# Side-chain requirements of a minibinder against an archaeal DUF3227 protein

The starting design is a three-helix, 66-residue minibinder set against a largely helical surface of an archaeal DUF3227 domain-containing protein. All structures and outcomes described here are model predictions, untested by experiment.

Target sequence: MDFDSAVKIVAGRMSRRAKDLKGLPHIELIELIMNETECKDYEDFLRRFFDNPKEFYEFALSRLSKPVADSFLGLLYIGIFSRFGLGDLGMTFFNAVKAGDKAKMKEIFMKLAEVIKELEEKEKK

Starting binder: LPGFDALIQAVLDDLRAKNDPVSRRLVPIVQRFGASEARRIARDPDYARMVGRLGAPFLRAMEAAQ

Structure prediction before any mutation:
Amino acid sequence: MDFDSAVKIVAGRMSRRAKDLKGLPHIELIELIMNETECKDYEDFLRRFFDNPKEFYEFALSRLSKPVADSFLGLLYIGIFSRFGLGDLGMTFFNAVKAGDKAKMKEIFMKLAEVIKELEEKEKK
Amino acid sequence: LPGFDALIQAVLDDLRAKNDPVSRRLVPIVQRFGASEARRIARDPDYARMVGRLGAPFLRAMEAAQ
């Protein structure tokens, strides 16, 4: 699975979950951030996040002290990945984001997208 | 889970201190997030353990900053 396909899979799930589960706190957080950064949709949000993860980290630092921001972002990543049984990858993803290691971020994201793709195929059946 | 509760409270405290329009909107969202995650932690021991691994370093970082 390549990165462009992974973005479409994950953005598609975010869009469907936003319609089905309106008011979910993770979705509300993401939508607030998307509005403040003028993202068009979830795909645009994901592509901007991977293009410049520092932009979104600086958003957190402008409102939270560094130890609080780091830990809260770690909680968000672990929380998202753990929903798909990938909690350890969520911690690794957080560390890759802090290191600015875009290649590692994309590698882990593609693994998440593969699990989401399989889950959605199962849910259709 | 002490590290988790402390983290959510610290986020809320920082957002309230910032007090710009975006931070004020984030407060109720983070409150609901905290409640939702607390319920998830209570029902999922594997997730609780994972969150605990994050919370311990957080508490140590906050103590070092004092």
């Amino acid at each position: 699975m390549d990165f462009d396909s992974a973005v479409k899979i994950v953005a598609g799930r975010m869009s469907r979950r936003a319609k089905d589960l309106k008011g979910l706190p993770h979705i509300e957080l993401i939508e607030l951030i998307m509005n403040e950064t003028e993202c068009k949709d979830y795909e645009d949000f994901l592509r901007r996040f991977f293009d410049n993860p520092k932009e979104f980290y600086e958003f957190a630092l402008s409102r939270l002290s560094k130890p609080v921001a780091d830990s809260f972002l770690g909680l968000l990543y672990i929380g998202i990945f753990s929903r798909f049984g990938l909690g350890d990858l969520g911690m690794t993803f957080f560390n890759a984001v802090k290191a600015g290691d875009k290649a590692k971020m994309k590698e882990i994201f593609m693994k998440l997208a593969e699990v989401i793709k399989e889950l959605e195929e199962k849910e259709k059946k | 889970l002490p590290g988790f509760d402390a983290l959510i409270q610290a986020v809320l405290d920082d957002l309230r201190a910032k007090n710009d329009p975006v931070s004020r909107r984030l407060v109720p969202i983070v409150q609901r997030f905290g409640a939702s995650e607390a319920r998830r932690i209570a029902r999922d021991p594997d997730y609780a353990r994972m969150v605990g691994r994050l919370g311990a370093p957080f508490l140590r970082a906050m103590e070092a900053a004092q």

Binder residues Phe4, Leu7, Val11, Phe33, Val51, Leu54 and Phe58 cover a hydrophobic patch around target Val68, Phe72, Leu75 and Ile78. At the rim, binder Asp14 hydrogen-bonds to target Ser65, while binder Asp20, Arg32 and Arg53 pair with target Arg63, Glu28 and Asp88, respectively. Below, residues belong to the binder unless assigned to the target. Each variant is built on and compared with the current lead, the best design up to that point.

## 1. Lys18Gln

Modeling suggests that, upon Lys18Gln, the binder retains its affinity. Both side chains in this helix 1 position rest against target Arg63, so the contact apparently needs no positive charge. Lys18 stays.

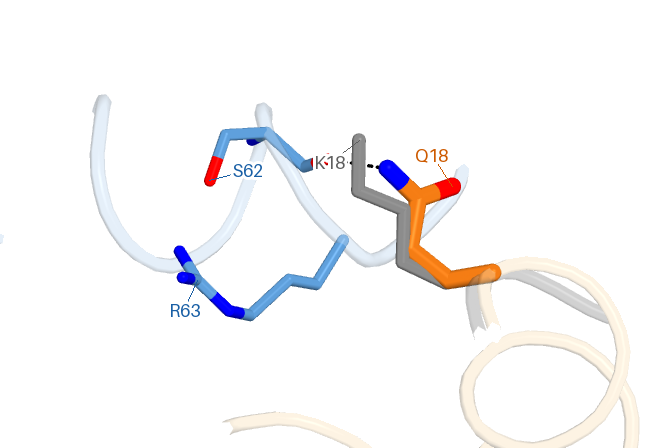
Lys18Gln near target Ser62 and Arg63, with the old side chain gray, the new one orange and target residues blue. In every panel, a dashed line is a polar contact in that particular model; some don't hold up in repeat predictions, and the text doesn't count them.

## 2. Asp14Asn, Leu26Glu and Glu37Asp

Under Asp14Asn, Leu26Glu and Glu37Asp, predicted affinity falls sharply, and the variant is dropped. It cannot be placed reliably on the target, so its contacts are unknown. In the current lead, Asp14 hydrogen-bonds to target Ser65, Leu26 lies against target Leu32, and Glu37 is peripheral. Weakening a hydrogen-bond acceptor or charging a hydrophobic contact could each be costly.

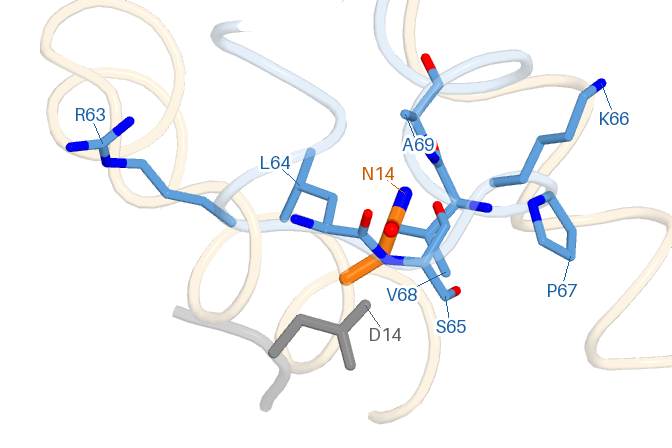
Asp14Asn beside target Leu64, Ser65 and Val68, with the variant superposed on the earlier design's pose.

## 3. Ile8Leu, Phe33Trp and Ala61Gly

Following Ile8Leu, Phe33Trp and Ala61Gly, the modeled complex is about equally stable, and none is kept. Positions 8 and 61 lose only marginal contacts. In helix 2, Trp33 preserves packing with target Pro25, Phe72 and Leu76 but gives up target His26 and Leu75. The site appears to accommodate a larger ring.

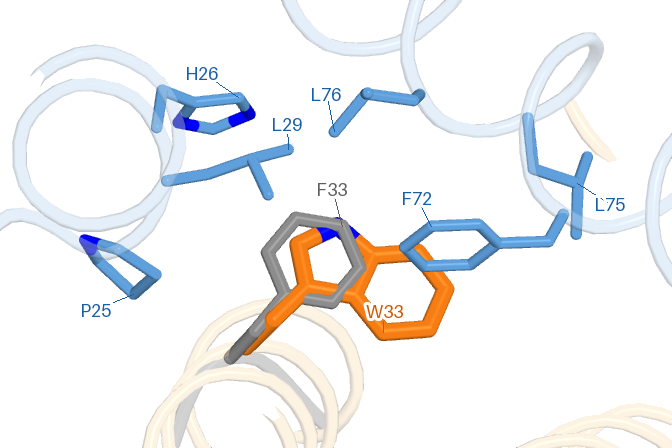
Phe33Trp among target Pro25, His26, Phe72, Leu75 and Leu76.

## 4. Met50Arg

Met50Arg raises predicted binding, and this variant becomes the current lead. Arginine retains methionine's helix 3 contacts with target Ile78 and Gly87, and additionally packs against target Asp88, taking over the salt bridge from Arg53. Its aliphatic stem and charged tip plausibly suit this boundary between hydrophobic and acidic surface.

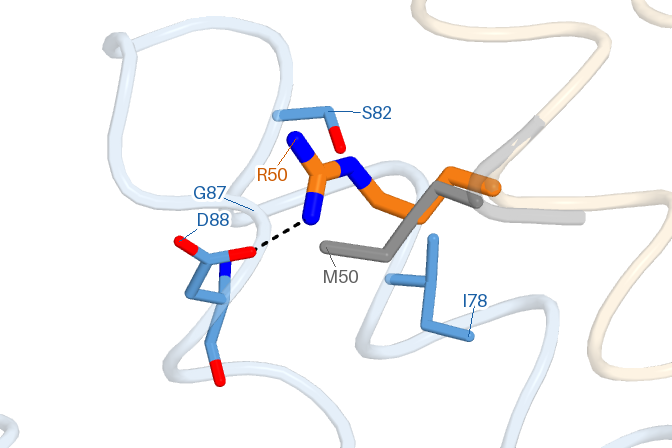
Met50Arg beside target Ile78, Gly87 and Asp88.

## 5. Arg25His, Ile29Val and Arg50Gly

The variant combining Arg25His, Ile29Val and Arg50Gly is predicted to bind less well and is set aside. His25 loses the salt bridge to target Glu36, and Val29 no longer reaches target Leu32. Gly50 forfeits the bridge to target Asp88 and nearly all its packing, and may also destabilize helix 3. These losses cannot be weighed separately.

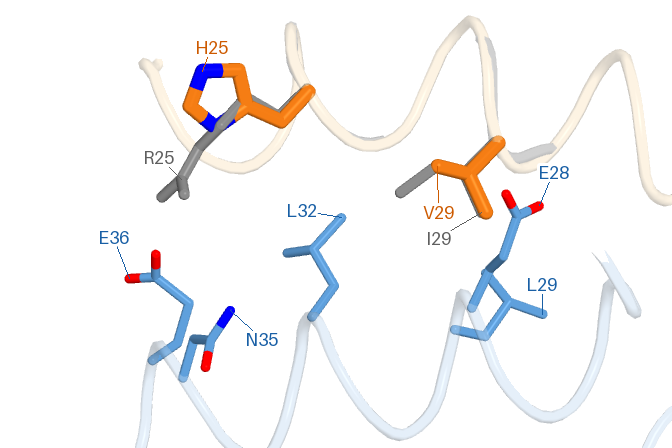
Ile29Val and Arg25His facing target Glu28, Leu29, Leu32 and Glu36.

## 6. Asp14Glu, Arg53Asp and Pro57Ser

For predicted binding, Asp14Glu, Arg53Asp and Pro57Ser are jointly beneficial, and all three carry forward. Glu14 preserves the hydrogen bonds to target Ser65, including its backbone, while its packing shifts from target Leu64 to Val68. Positions 53 and 57 make no persistent target contact before or after, although removing a proline could steady helix 3. No single mutation can be credited.

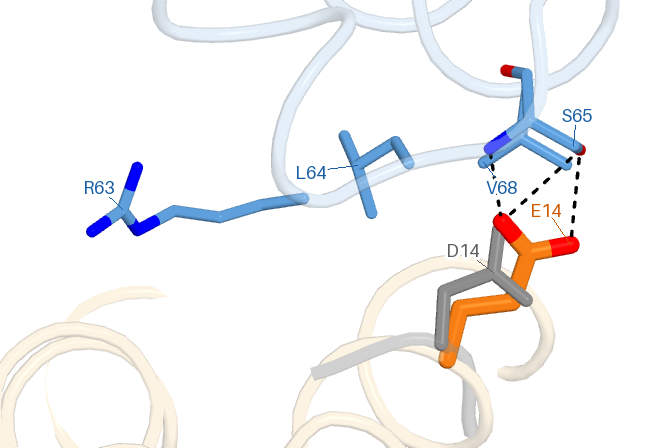
Asp14Glu beside target Leu64, Ser65 and Val68.

## 7. Leu15Ile, Ile29Gln and Phe58Met

Modeling suggests that, upon Leu15Ile, Ile29Gln and Phe58Met, the binder loses much of its affinity. Ile15 only grazes target Leu64, Gln29 loses target Leu32, and Met58 keeps target Ser71 but not Val68. Hydrophobic packing thus thins on all three helices, a likely cause of the decline. The current lead stands.

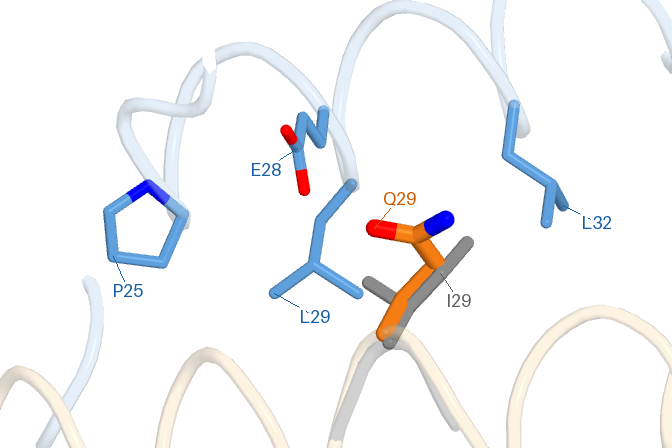
Ile29Gln near target Glu28, Leu29 and Leu32.

## 8. Glu14Ala and Phe33Trp

Under Glu14Ala and Phe33Trp, computed affinity moves downward, and neither is retained. Trp33 here keeps all of phenylalanine's partners. Ala14 cannot hydrogen-bond to target Ser65, and neighboring Val11 and Leu15 lose packing on target Leu64. Since tryptophan was tolerated in variant 3, alanine is the likelier cause.

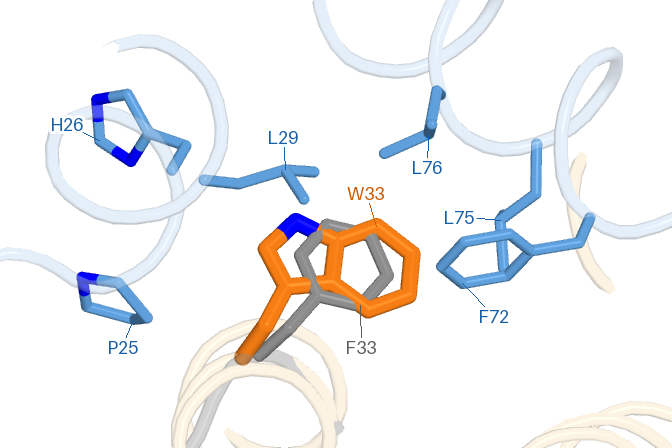
Phe33Trp against target Pro25, His26, Phe72, Leu75 and Leu76.

## 9. Arg50Gln and Leu54Phe

Following Arg50Gln and Leu54Phe, the predicted complex is far less stable, and the pair is discarded. Gln50 trades its packing and the bridge to target Asp88 for hydrogen bonds with target Ser82 and the backbone of target Gly87. Phe54 adds contacts with target Gly74 and Met91, but Tyr47 loses target Ile78 and Met62 loses target Pro67. The larger ring may displace helix 3, while glutamine leaves the hydrophobic edge less covered.

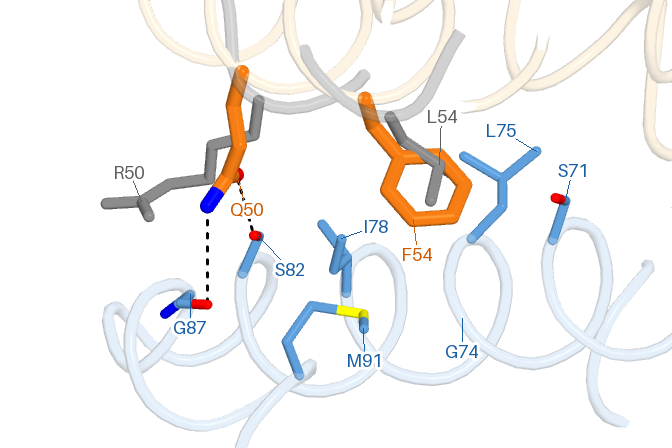
Leu54Phe and Arg50Gln near target Leu75, Ile78, Ser82, Gly87 and Met91.

## 10. Leu1Met and Glu63Ala

Leu1Met with Glu63Ala increases predicted binding, and the variant becomes the current lead. Neither the N-terminal position nor position 63, late in helix 3, consistently touches the target before or after. The contacts do not explain this gain.

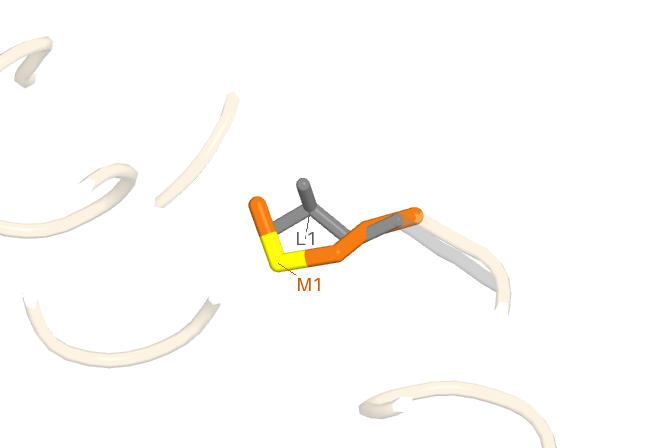
Leu1Met, with no target residue close enough to be drawn.

## 11. Phe4Leu

The Phe4Leu variant is predicted to bind about as well as the current lead, which keeps Phe4. The shorter leucine only brushes target Leu75, and Leu7 also loses that contact. Coverage from this end of helix 1 seems to have some slack.

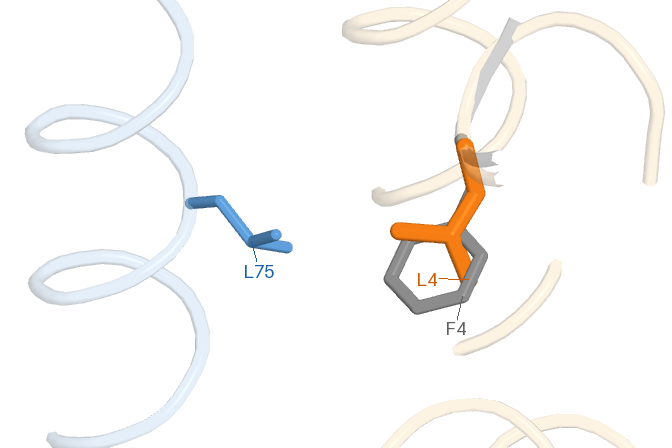
Phe4Leu beside target Leu75.

## 12. Val30Ile and Phe58Gly

For modeled binding, Val30Ile with Phe58Gly is harmful, and both are rejected. Either residue at position 30 contacts target Phe72. Gly58, however, abandons target Val68 and scarcely meets target Ser71, while Met62 loses target Pro67. The missing ring is the more probable cause.

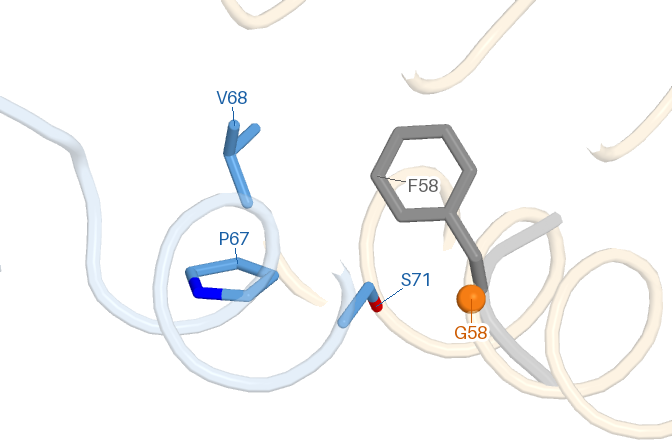
Phe58Gly opposite target Pro67, Val68 and Ser71.

## 13. Arg25Met

Modeling suggests that, upon Arg25Met, affinity is essentially unchanged. This helix 2 position exchanges a salt bridge with target Glu36 for packing against target Leu32, and the two interactions may be of similar value. Arg25 remains.

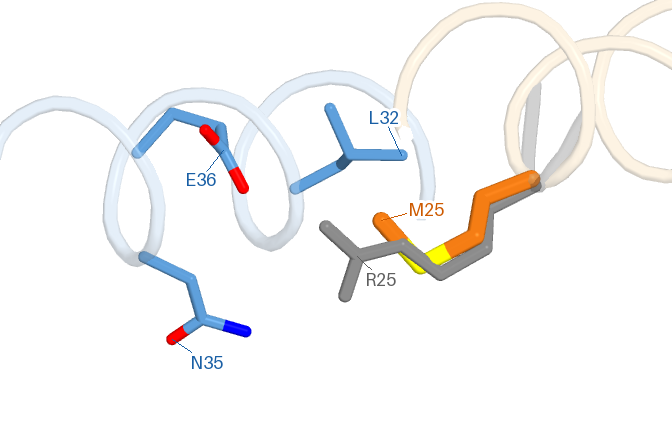
Arg25Met near target Leu32, Asn35 and Glu36.

## 14. Phe33Tyr

Under Phe33Tyr, predicted affinity hardly moves, and Phe33 is kept. Tyrosine contacts the same target residues: Pro25, His26, Phe72, Leu75 and Leu76. The shared ring presumably does the work, with the hydroxyl adding little.

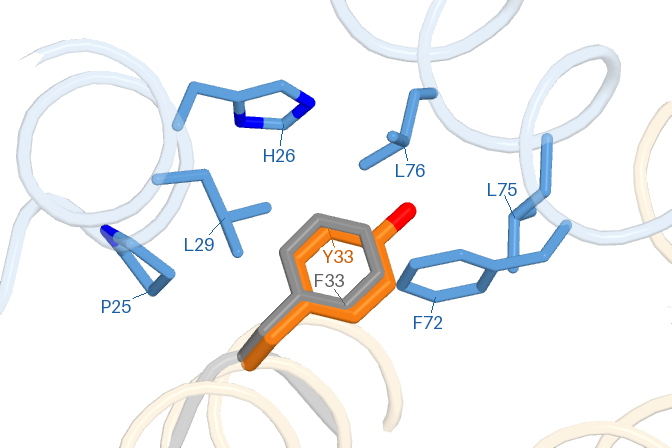
Phe33Tyr among target Pro25, His26, Phe72, Leu75 and Leu76.

## 15. Arg50Leu

Following Arg50Leu, the computed complex is similarly stable, and the current lead is unchanged. Leucine maintains packing on target Ile78 and Gly87, while Arg49 takes up the bridge to target Asp88. Position 50 apparently need not carry the charge if a neighbor supplies it.

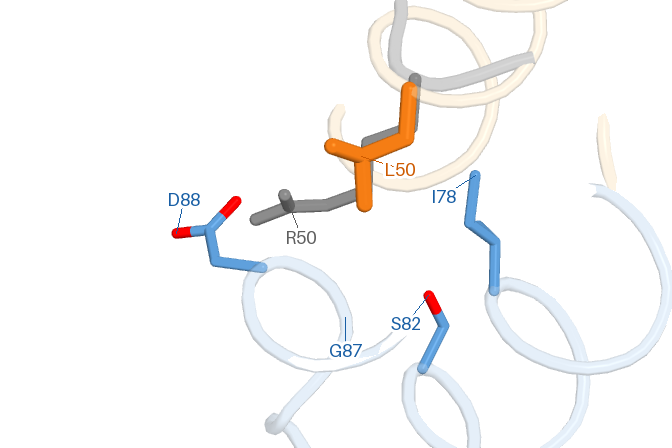
Arg50Leu beside target Ile78, Gly87 and Asp88.

## 16. Phe33Tyr and Phe58Asn

Phe33Tyr with Phe58Asn lowers predicted binding greatly and is not adopted. Tyr33 again preserves its contacts. Asn58 gains a hydrogen bond to target Ser71 but loses target Val68, and Met62 separates from target Pro67. Because Phe33Tyr alone is neutral, the loss points to Phe58Asn, whose small polar side chain seems a poor substitute for the ring.

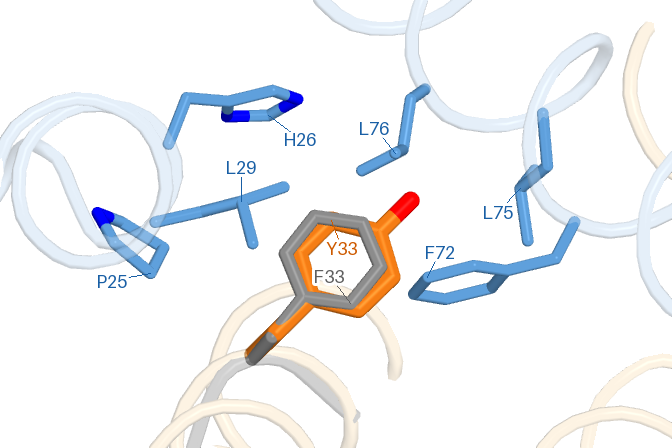
Phe33Tyr facing target Pro25, His26, Phe72, Leu75 and Leu76.

## The resulting design and the target's preferences

The best design is variant 10, carrying Leu1Met, Asp14Glu, Met50Arg, Arg53Asp, Pro57Ser and Glu63Ala. Its interface is modeled with confidence, and it is predicted to bind far better than the starting design.

Final binder: MPGFDALIQAVLDELRAKNDPVSRRLVPIVQRFGASEARRIARDPDYARRVGDLGASFLRAMAAAQ

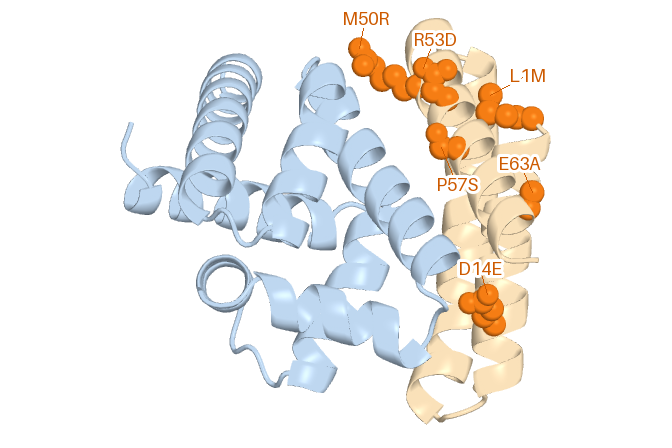
The final complex, with the target pale blue, the binder pale orange and side chains that differ from the start as orange spheres.

The predictions favor broad hydrophobic coverage of target Val68, Phe72, Leu75 and Ile78. Phe58 appears especially important, since every variant replacing it fares worse, though each also carries other mutations. Position 33 accepts any of the three aromatics tried, and position 4 tolerates leucine. Leu15, Leu26, Ile29 and Leu54 are best preserved, although the evidence comes only from combined mutations.

At the rim, the models favor a carboxylate at position 14 to hydrogen-bond with target Ser65. They also favor arginine or leucine at position 50 to cover target Ile78, with an arginine there or nearby to meet target Asp88. Positions 18 and 25 are more permissive. The changes to avoid are those that remove these rim anchors, shrink Phe58, or trade hydrophobic packing for new hydrogen bonds.